Side-chain replacements in a nanobody against an archaeal small heat shock protein

The target is a putative small heat shock protein from Euryarchaeota, possibly a single domain of it: MAALRVAPYVCAYSDENEENLHIEIELPGVDKKDITFKMQETSFSIDAARGDVRYVGTYAIGCPVDPDRAKATFRNGLLAVDVPYIQPAAEEVKQIPIAE

The starting nanobody, numbered sequentially rather than by an antibody scheme: EVQLLESGGGEVQPGGSLRLSCAASGFTVDGSHISWYRQAPGKQREWVSTIMRTGRTFYAESVKGRFTISRDNAKNTLYLQMSSLRAEDTAVYYCAKEPVYKSKSEAGELQIYWGQGTLVTVKP

Computed backbone of the complex, before any changes:
Amino acid sequence: MAALRVAPYVCAYSDENEENLHIEIELPGVDKKDITFKMQETSFSIDAARGDVRYVGTYAIGCPVDPDRAKATFRNGLLAVDVPYIQPAAEEVKQIPIAE
Amino acid sequence: EVQLLESGGGEVQPGGSLRLSCAASGFTVDGSHISWYRQAPGKQREWVSTIMRTGRTFYAESVKGRFTISRDNAKNTLYLQMSSLRAEDTAVYYCAKEPVYKSKSEAGELQIYWGQGTLVTVKP
């Protein structure tokens, strides 16, 4: 029997200083081993199955993130992902030490 | 009702400049991450630049050093200053409100809000 494909509830917010993106995906009844979460600089996808339901979705991220630094945890049916934004190549700004 | 209206597109010679505008309503431009995207004929829409709530700016490598994103909070308007334009910059440019909220308690479902687009043509 084919599992029913559904889009999970997903939300995204940044921290106050806007250094990190936080993503939360509700996956009730899913075992951690059955979760596939993939991330690129400007997108992420979820594929997670339990018995009669398969949660699937692909989502755009506007400002790029660094997937190599993403951290994911799963607890109580909630997948939480924290990932830093890629900083633009900055003009070199140095704090000049003030001698005594 | 979030609305975004782009303007300022047109025809330009290689090496030329244009300034695009995006008039926003239904939200404040300094209360969201707002982005420019573009879509060339036959290609997928690609991210160009973002200005975050704090005012930090981010650019795709293909436009870095040539494009500048900015905003005018009093006019609730986003801008993209384009310079050193090239043929490959020809595209419909879209303003977008990103669905990244300032806190979990304010977060809703992921939904990007798009403008209608403004065409930029850089002559070959």

All structures and effects of replacements described here are computed predictions, not measurements.

Candidate 1 carries T54N/V100T. In the starting binder, the first baseline, Thr54 of CDR2 hydrogen-bonds to target Glu18, and Val100 of CDR3 rests against target Tyr13, Ser14 and Leu21. What would you expect these replacements to do to binding?

Result: They are predicted to weaken it and are dropped. Asn54 keeps the backbone hydrogen bond to Glu18 but lacks the side-chain one, and Thr100 retains only Tyr13. A hydroxyl may suit the surroundings of Leu21 poorly, but either replacement could be responsible.

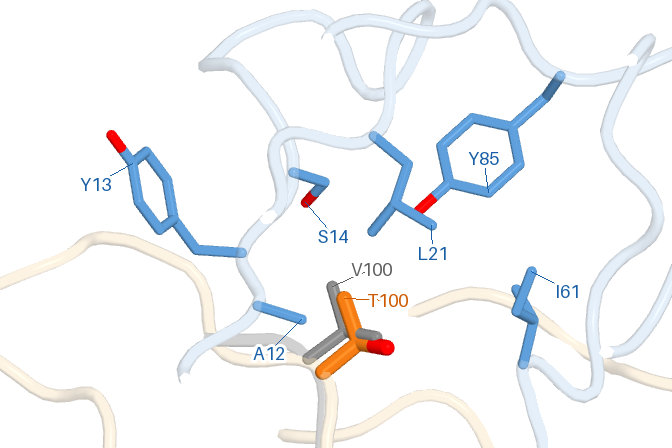
V100T near target Tyr13, Ser14 and Leu21, with the old side chain gray, the new one orange and target residues blue. The close-ups each come from a single predicted structure, whose polar contacts are dashed; the discussion ignores those that don't recur across predictions.

Candidate 2 carries H33F in CDR1, where His33 lies against target Glu18 and hydrogen-bonds to it. Does predicted binding rise?

Result: Yes, it rises, and H33F enters the baseline. Phe33 gives up the hydrogen bond but stays against Glu18 and adds target Tyr85. Packing between the aromatic rings probably outweighs the lost polar contact.

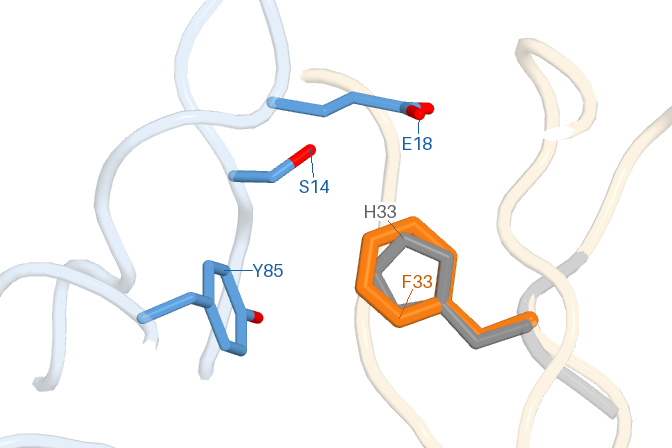
H33F with target Ser14, Glu18 and Tyr85.

Candidate 3 carries P99Y in CDR3, where Pro99 only grazes target Ala12. Does this improve recognition of the target?

Result: No, predicted recognition worsens greatly, and Pro99 stays. The binder cannot be placed reliably on the target, so there are no new contacts to interpret. Proline restricts the backbone and may hold the loop in shape.

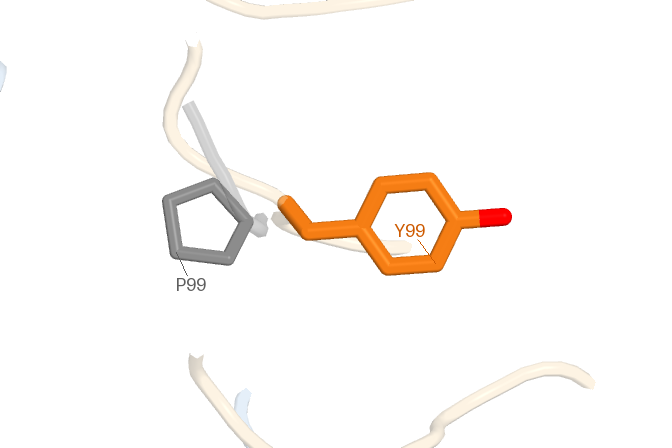
P99Y, with no target residue close enough to draw.

Candidate 4 carries L110Y in CDR3. Leu110 sits on a hydrophobic patch of target Val10, Ala12, Phe44 and Tyr59. How, if at all, should binding strength change?

Result: It is predicted to increase greatly, and L110Y joins the baseline. Tyr110 keeps the patch, adds target Cys11, pairs backbone to backbone with Val10 and hydrogen-bonds to the backbone of target Ala60. The ring probably covers the patch more fully while its hydroxyl finds a partner at the edge.

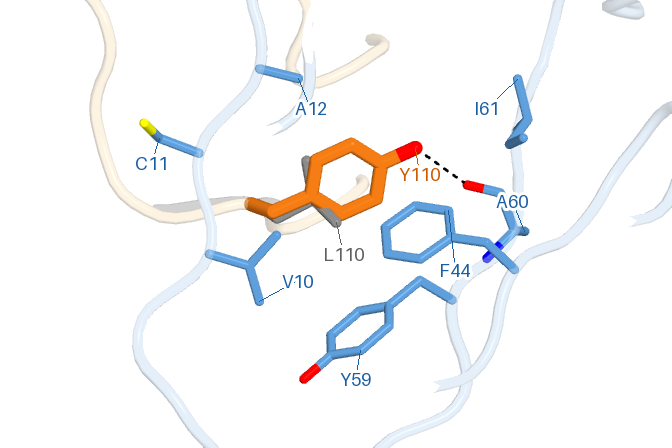
L110Y with target Val10, Cys11, Phe44, Tyr59 and Ala60.

Candidate 5 carries F58M in CDR2, where Phe58 leans on target Cys63 and Pro88. Does binding rise?

Result: No, predicted binding stays flat, and Phe58 is kept. Met58 touches both residues and target Gln87, suggesting that a flexible nonpolar chain can stand in for the ring.

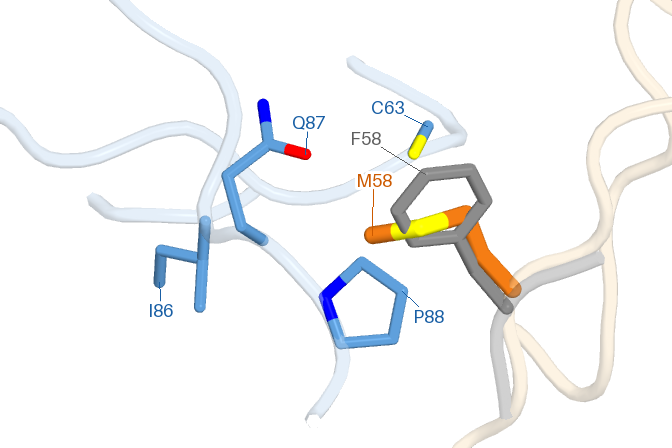
F58M with target Cys63, Gln87 and Pro88.

Candidate 6 carries P99F, replacing the binder proline that skims target Ala12. Is the target recognized better?

Result: No, modelled recognition is far worse, and the baseline stands. Phe99 also scarcely reaches Ala12, and small shifts around target Gly62 do not explain the loss. With both aromatic replacements faring badly, the loop probably needs proline's rigidity or small size.

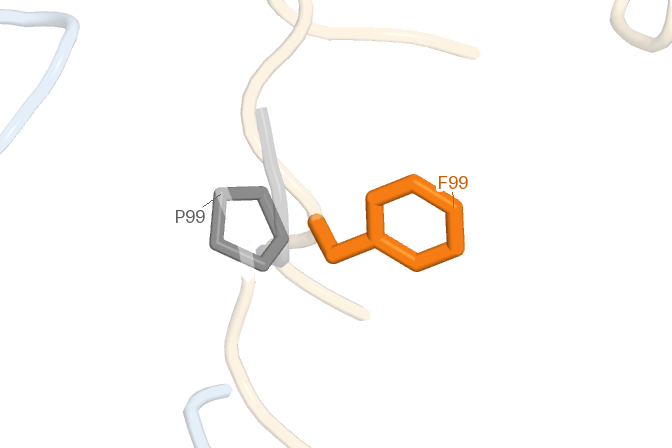
P99F, with no target residue near enough to show.

Candidate 7 carries K104R/Y110L in CDR3. Lys104 lies on target Tyr13 and forms a salt bridge with target Glu24, while Tyr110 covers the hydrophobic patch and bonds to target Ala60. What effect on binding do you expect?

Result: Binding is predicted to weaken, so neither is kept. Arg104 preserves the lysine's contacts, whereas Leu110 loses target Cys11 and the Ala60 bond. Given candidate 4, removing the tyrosine is the likely cause.

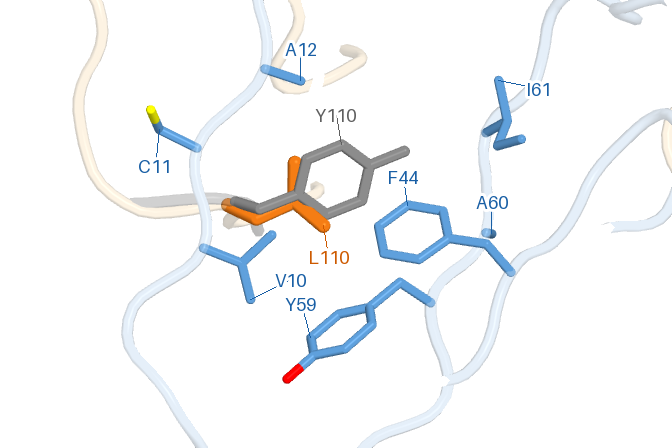
Y110L with target Val10, Cys11, Phe44, Tyr59 and Ala60.

Candidate 8 carries E109L in CDR3. Glu109 touches target Tyr9 and hydrogen-bonds to it through the backbone. Does predicted binding go up?

Result: No, it stays level, and Glu109 remains. Leu109 still touches Tyr9 without the bond, so neither that bond nor the charge seems essential.

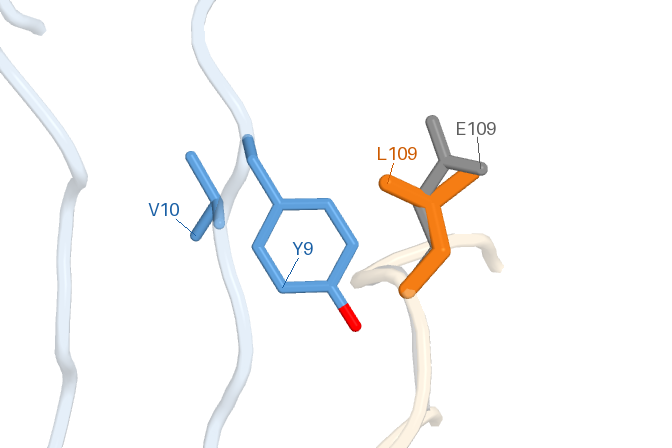
E109L with target Tyr9 and Val10.

Candidate 9 carries T50R in CDR2, where Thr50 sits against target Cys63. Does this confer better recognition?

Result: No, computed recognition worsens sharply, and Thr50 stays. Arg50 touches target Gly62 and Cys63 and bonds to the Gly62 backbone, so the contacts alone do not explain the fall. Confining a long, charged side chain here may cost more than the bond repays.

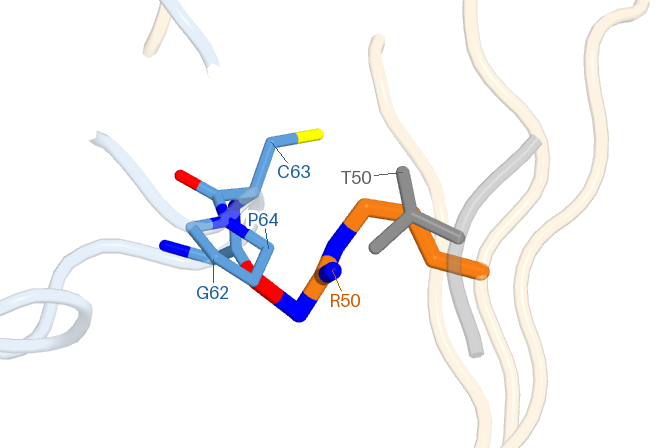
T50R with target Gly62, Cys63 and Pro64.

Candidate 10 carries R56Q in CDR2, where Arg56 hydrogen-bonds to target Gln87. What should this do to binding strength?

Result: Essentially nothing, by the prediction, and the baseline is unchanged. Gln56 hardly reaches Gln87. The lost bond may be exposed, with water readily taking its place.

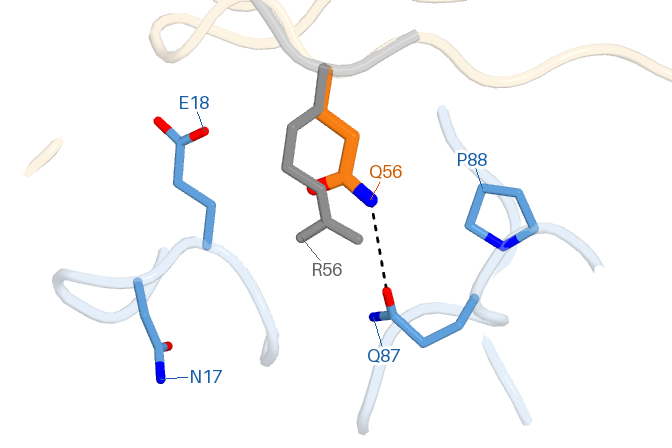
R56Q with target Glu18, Gln87 and Pro88.

Candidate 11 carries V100W/G108K in CDR3. Val100 contacts target Tyr13, Ser14 and Leu21, while Gly108 brushes target Tyr9, Val10 and Cys11. Does binding rise?

Result: No, it is predicted to fall, and both are dropped. Trp100 keeps Leu21 but trades Tyr13 and Ser14 for target Ile61, Gly62, Cys63 and Tyr85, and binder Phe33 loses Tyr85. Lys108 makes only glancing contacts. Tryptophan may crowd its neighbors, or the loop may miss glycine's flexibility.

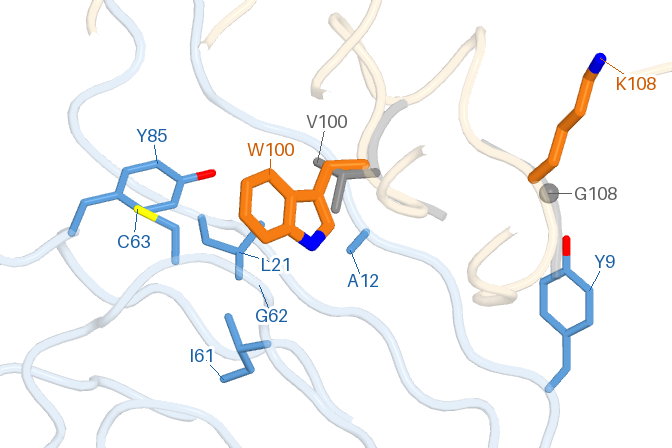
V100W/G108K with target Tyr9, Leu21, Cys63 and Tyr85.

Candidate 12 carries A107F in CDR3, where Ala107 rests on target Cys11. Does recognition improve?

Result: No, predicted recognition worsens, and Ala107 stays. Phe107 finds no stable contact, binder Tyr110 loses Cys11, and binder Glu109 loses its bond to target Tyr9. The ring probably cannot fit where the methyl does and disturbs the adjoining loop.

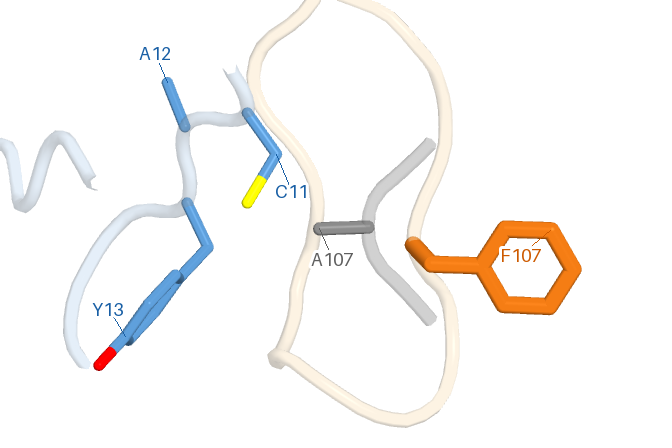
A107F with target Cys11, Ala12 and Tyr13.

Candidate 13 carries I112Y in CDR3, where Ile112 touches target Ala60. How would you expect binding to respond?

Result: Modelled binding is about the same, so Ile112 remains. Tyr112 keeps the contact and hydrogen-bonds to the target backbone at Ala60 and Gly62. These bonds may only repay the cost of shedding water.

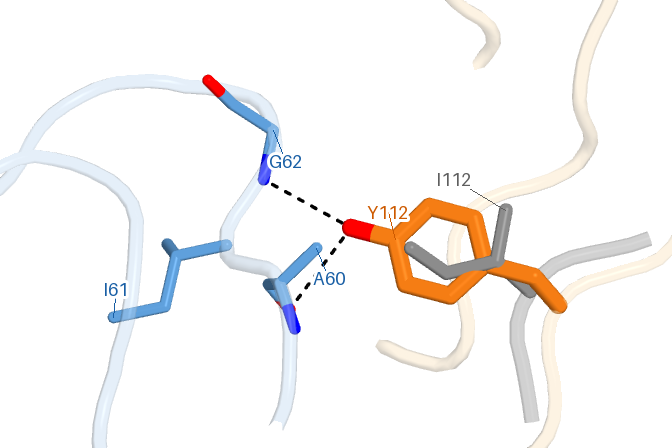
I112Y with target Ala60, Ile61 and Gly62.

Candidate 14 carries K104R alone. Binder Lys104 lies along target Tyr13 and pairs with target Glu24. Does predicted binding increase?

Result: No, it stays flat, and lysine is retained. Arg104 makes the same contacts, salt bridge included, so either long, positive side chain seems to serve.

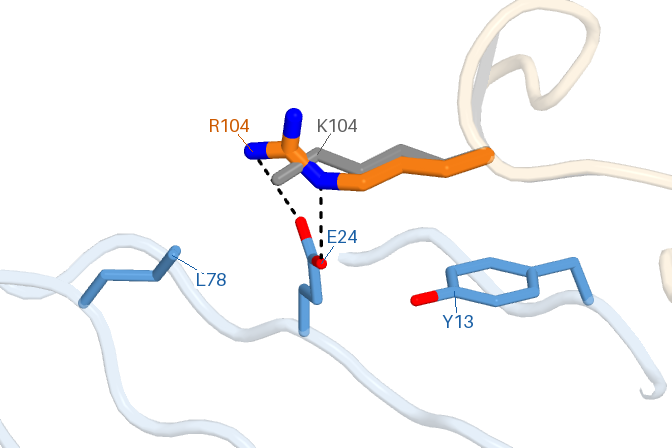
K104R with target Tyr13, Glu24 and Leu78.

Candidate 15 carries Y101G/K104R. The backbone of binder Tyr101 hydrogen-bonds to that of target Ala12 and Ser14, and Lys104 meets target Tyr13 and Glu24. Does the pair improve recognition?

Result: No, computed recognition is essentially unaffected, and the baseline stands. Gly101 keeps both backbone bonds, and Arg104 keeps the salt bridge. Losing a whole ring at no evident cost suggests that position 101 works through its main chain.

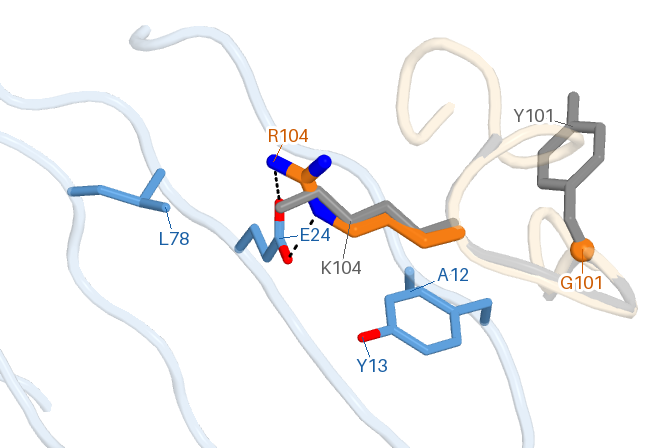
Y101G/K104R with target Ala12, Tyr13 and Glu24.

Candidate 16 carries M52Q/V100I. Met52 of CDR2 contacts target Glu18, Cys63 and Tyr85, and binder Val100 contacts target Tyr13, Ser14 and Leu21. What do you expect this to do to binding?

Result: It is predicted to strengthen it, and both replacements enter the baseline. Gln52 leaves Tyr85 but bonds to the Glu18 backbone, while Ile100 keeps Tyr13 and Leu21. Elsewhere, binder Ser35 replaces binder Trp47 in bonding to target Gly62, and bonds to target Ser14 and Gln87 are lost. The gain could come from the amide's bond, isoleucine's extra nonpolar bulk, or both.

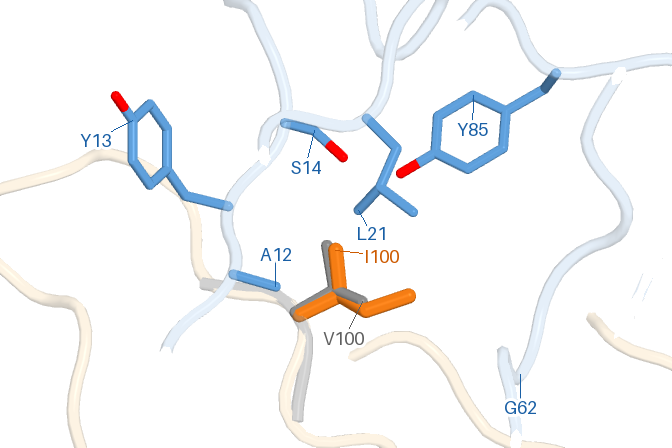
V100I with target Tyr13, Ser14 and Leu21.

Candidate 17 carries K104R on this new baseline, where Lys104 still engages target Tyr13 and Glu24. Does binding rise?

Result: No, predicted binding holds steady, and Lys104 stays. Arginine again reproduces the packing and salt bridge, apparently adding nothing.

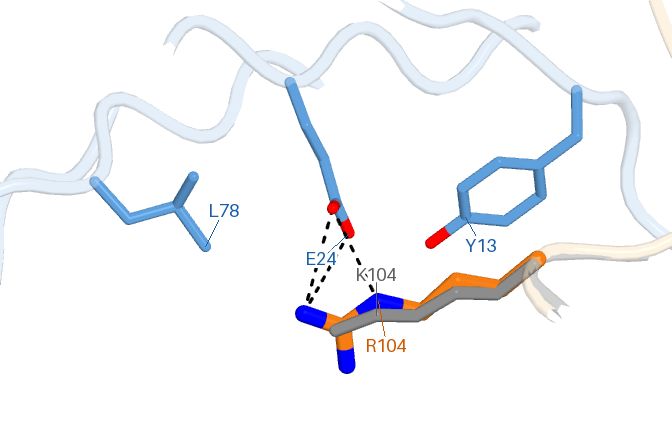
K104R beside target Tyr13, Glu24 and Leu78.

Candidate 18 carries Y59Q. The binder's own Tyr59, in CDR2, lightly brushes target Gln87 and Pro88. Is recognition improved?

Result: No, modelled recognition is about the same, and the tyrosine is kept. Gln59 makes equally faint contact, so this side chain probably contributes little.

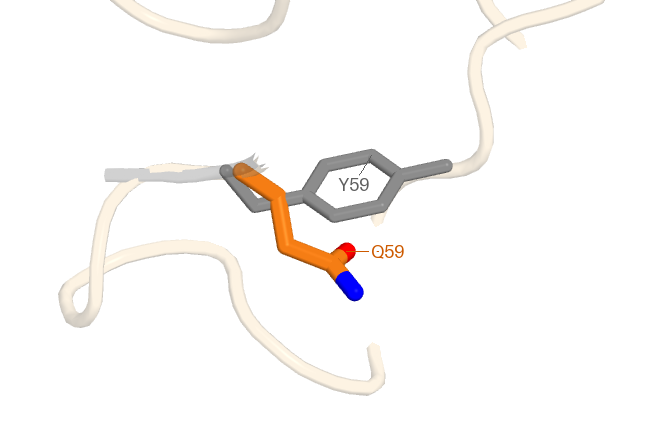
Y59Q, with no target residue close enough to appear.

Candidate 19 carries T57S/K104F. Thr57 of CDR2 bonds through its backbone to target Gln87, and binder Lys104 contacts target Tyr13 and Glu24. What should happen to binding strength?

Result: It is predicted to decrease, and neither is adopted. Ser57 keeps the backbone bond. Phe104 touches target Cys11, Tyr13 and Glu24 but cannot form the salt bridge, and binder Tyr110 loses Cys11. The missing charge is a plausible cause, though the two replacements are not separated.

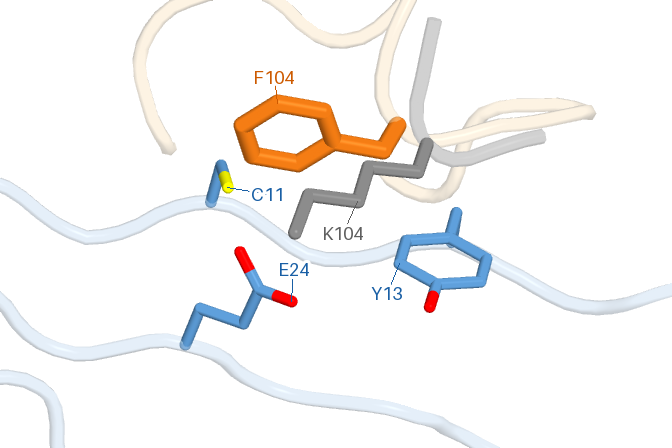
K104F with target Cys11, Tyr13 and Glu24.

The best design carries H33F/M52Q/V100I/L110Y, has a confidently modelled interface and is predicted to bind far better than the start: EVQLLESGGGEVQPGGSLRLSCAASGFTVDGSFISWYRQAPGKQREWVSTIQRTGRTFYAESVKGRFTISRDNAKNTLYLQMSSLRAEDTAVYYCAKEPIYKSKSEAGEYQIYWGQGTLVTVKP

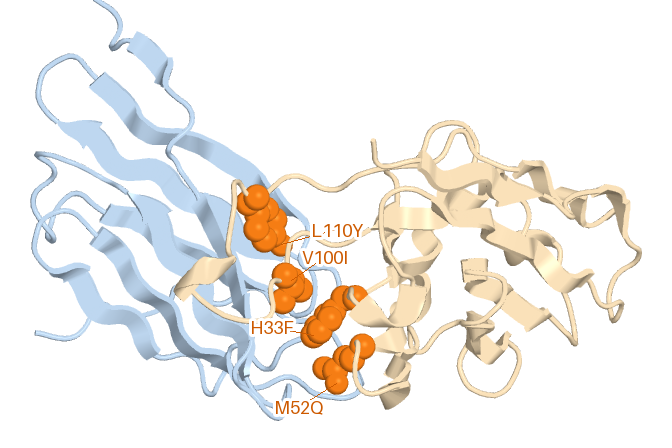
The final complex, with the target pale blue, the binder pale orange and side chains that differ from the start as orange spheres.

Against this target, the predictions most clearly favor tyrosine at binder position 110, covering target Val10, Ala12, Phe44 and Tyr59 while bonding to Ala60, and phenylalanine at 33, against target Tyr85. They favor Gln52 and Ile100 as a pair, and are consistent with a medium-sized nonpolar residue at 100 and lysine or arginine at 104, facing target Glu24. Binder Arg53 and Thr54 hold target Glu18, position 58 accepts phenylalanine or methionine beside target Cys63, and position 101 supplies backbone pairing.

The predictions disfavor aromatic rings in place of binder Pro99, arginine in place of the compact Thr50, and phenylalanine in place of Ala107. The replacements tried at binder positions 56, 59, 109 and 112 make little predicted difference, even when hydrogen bonds are added or removed.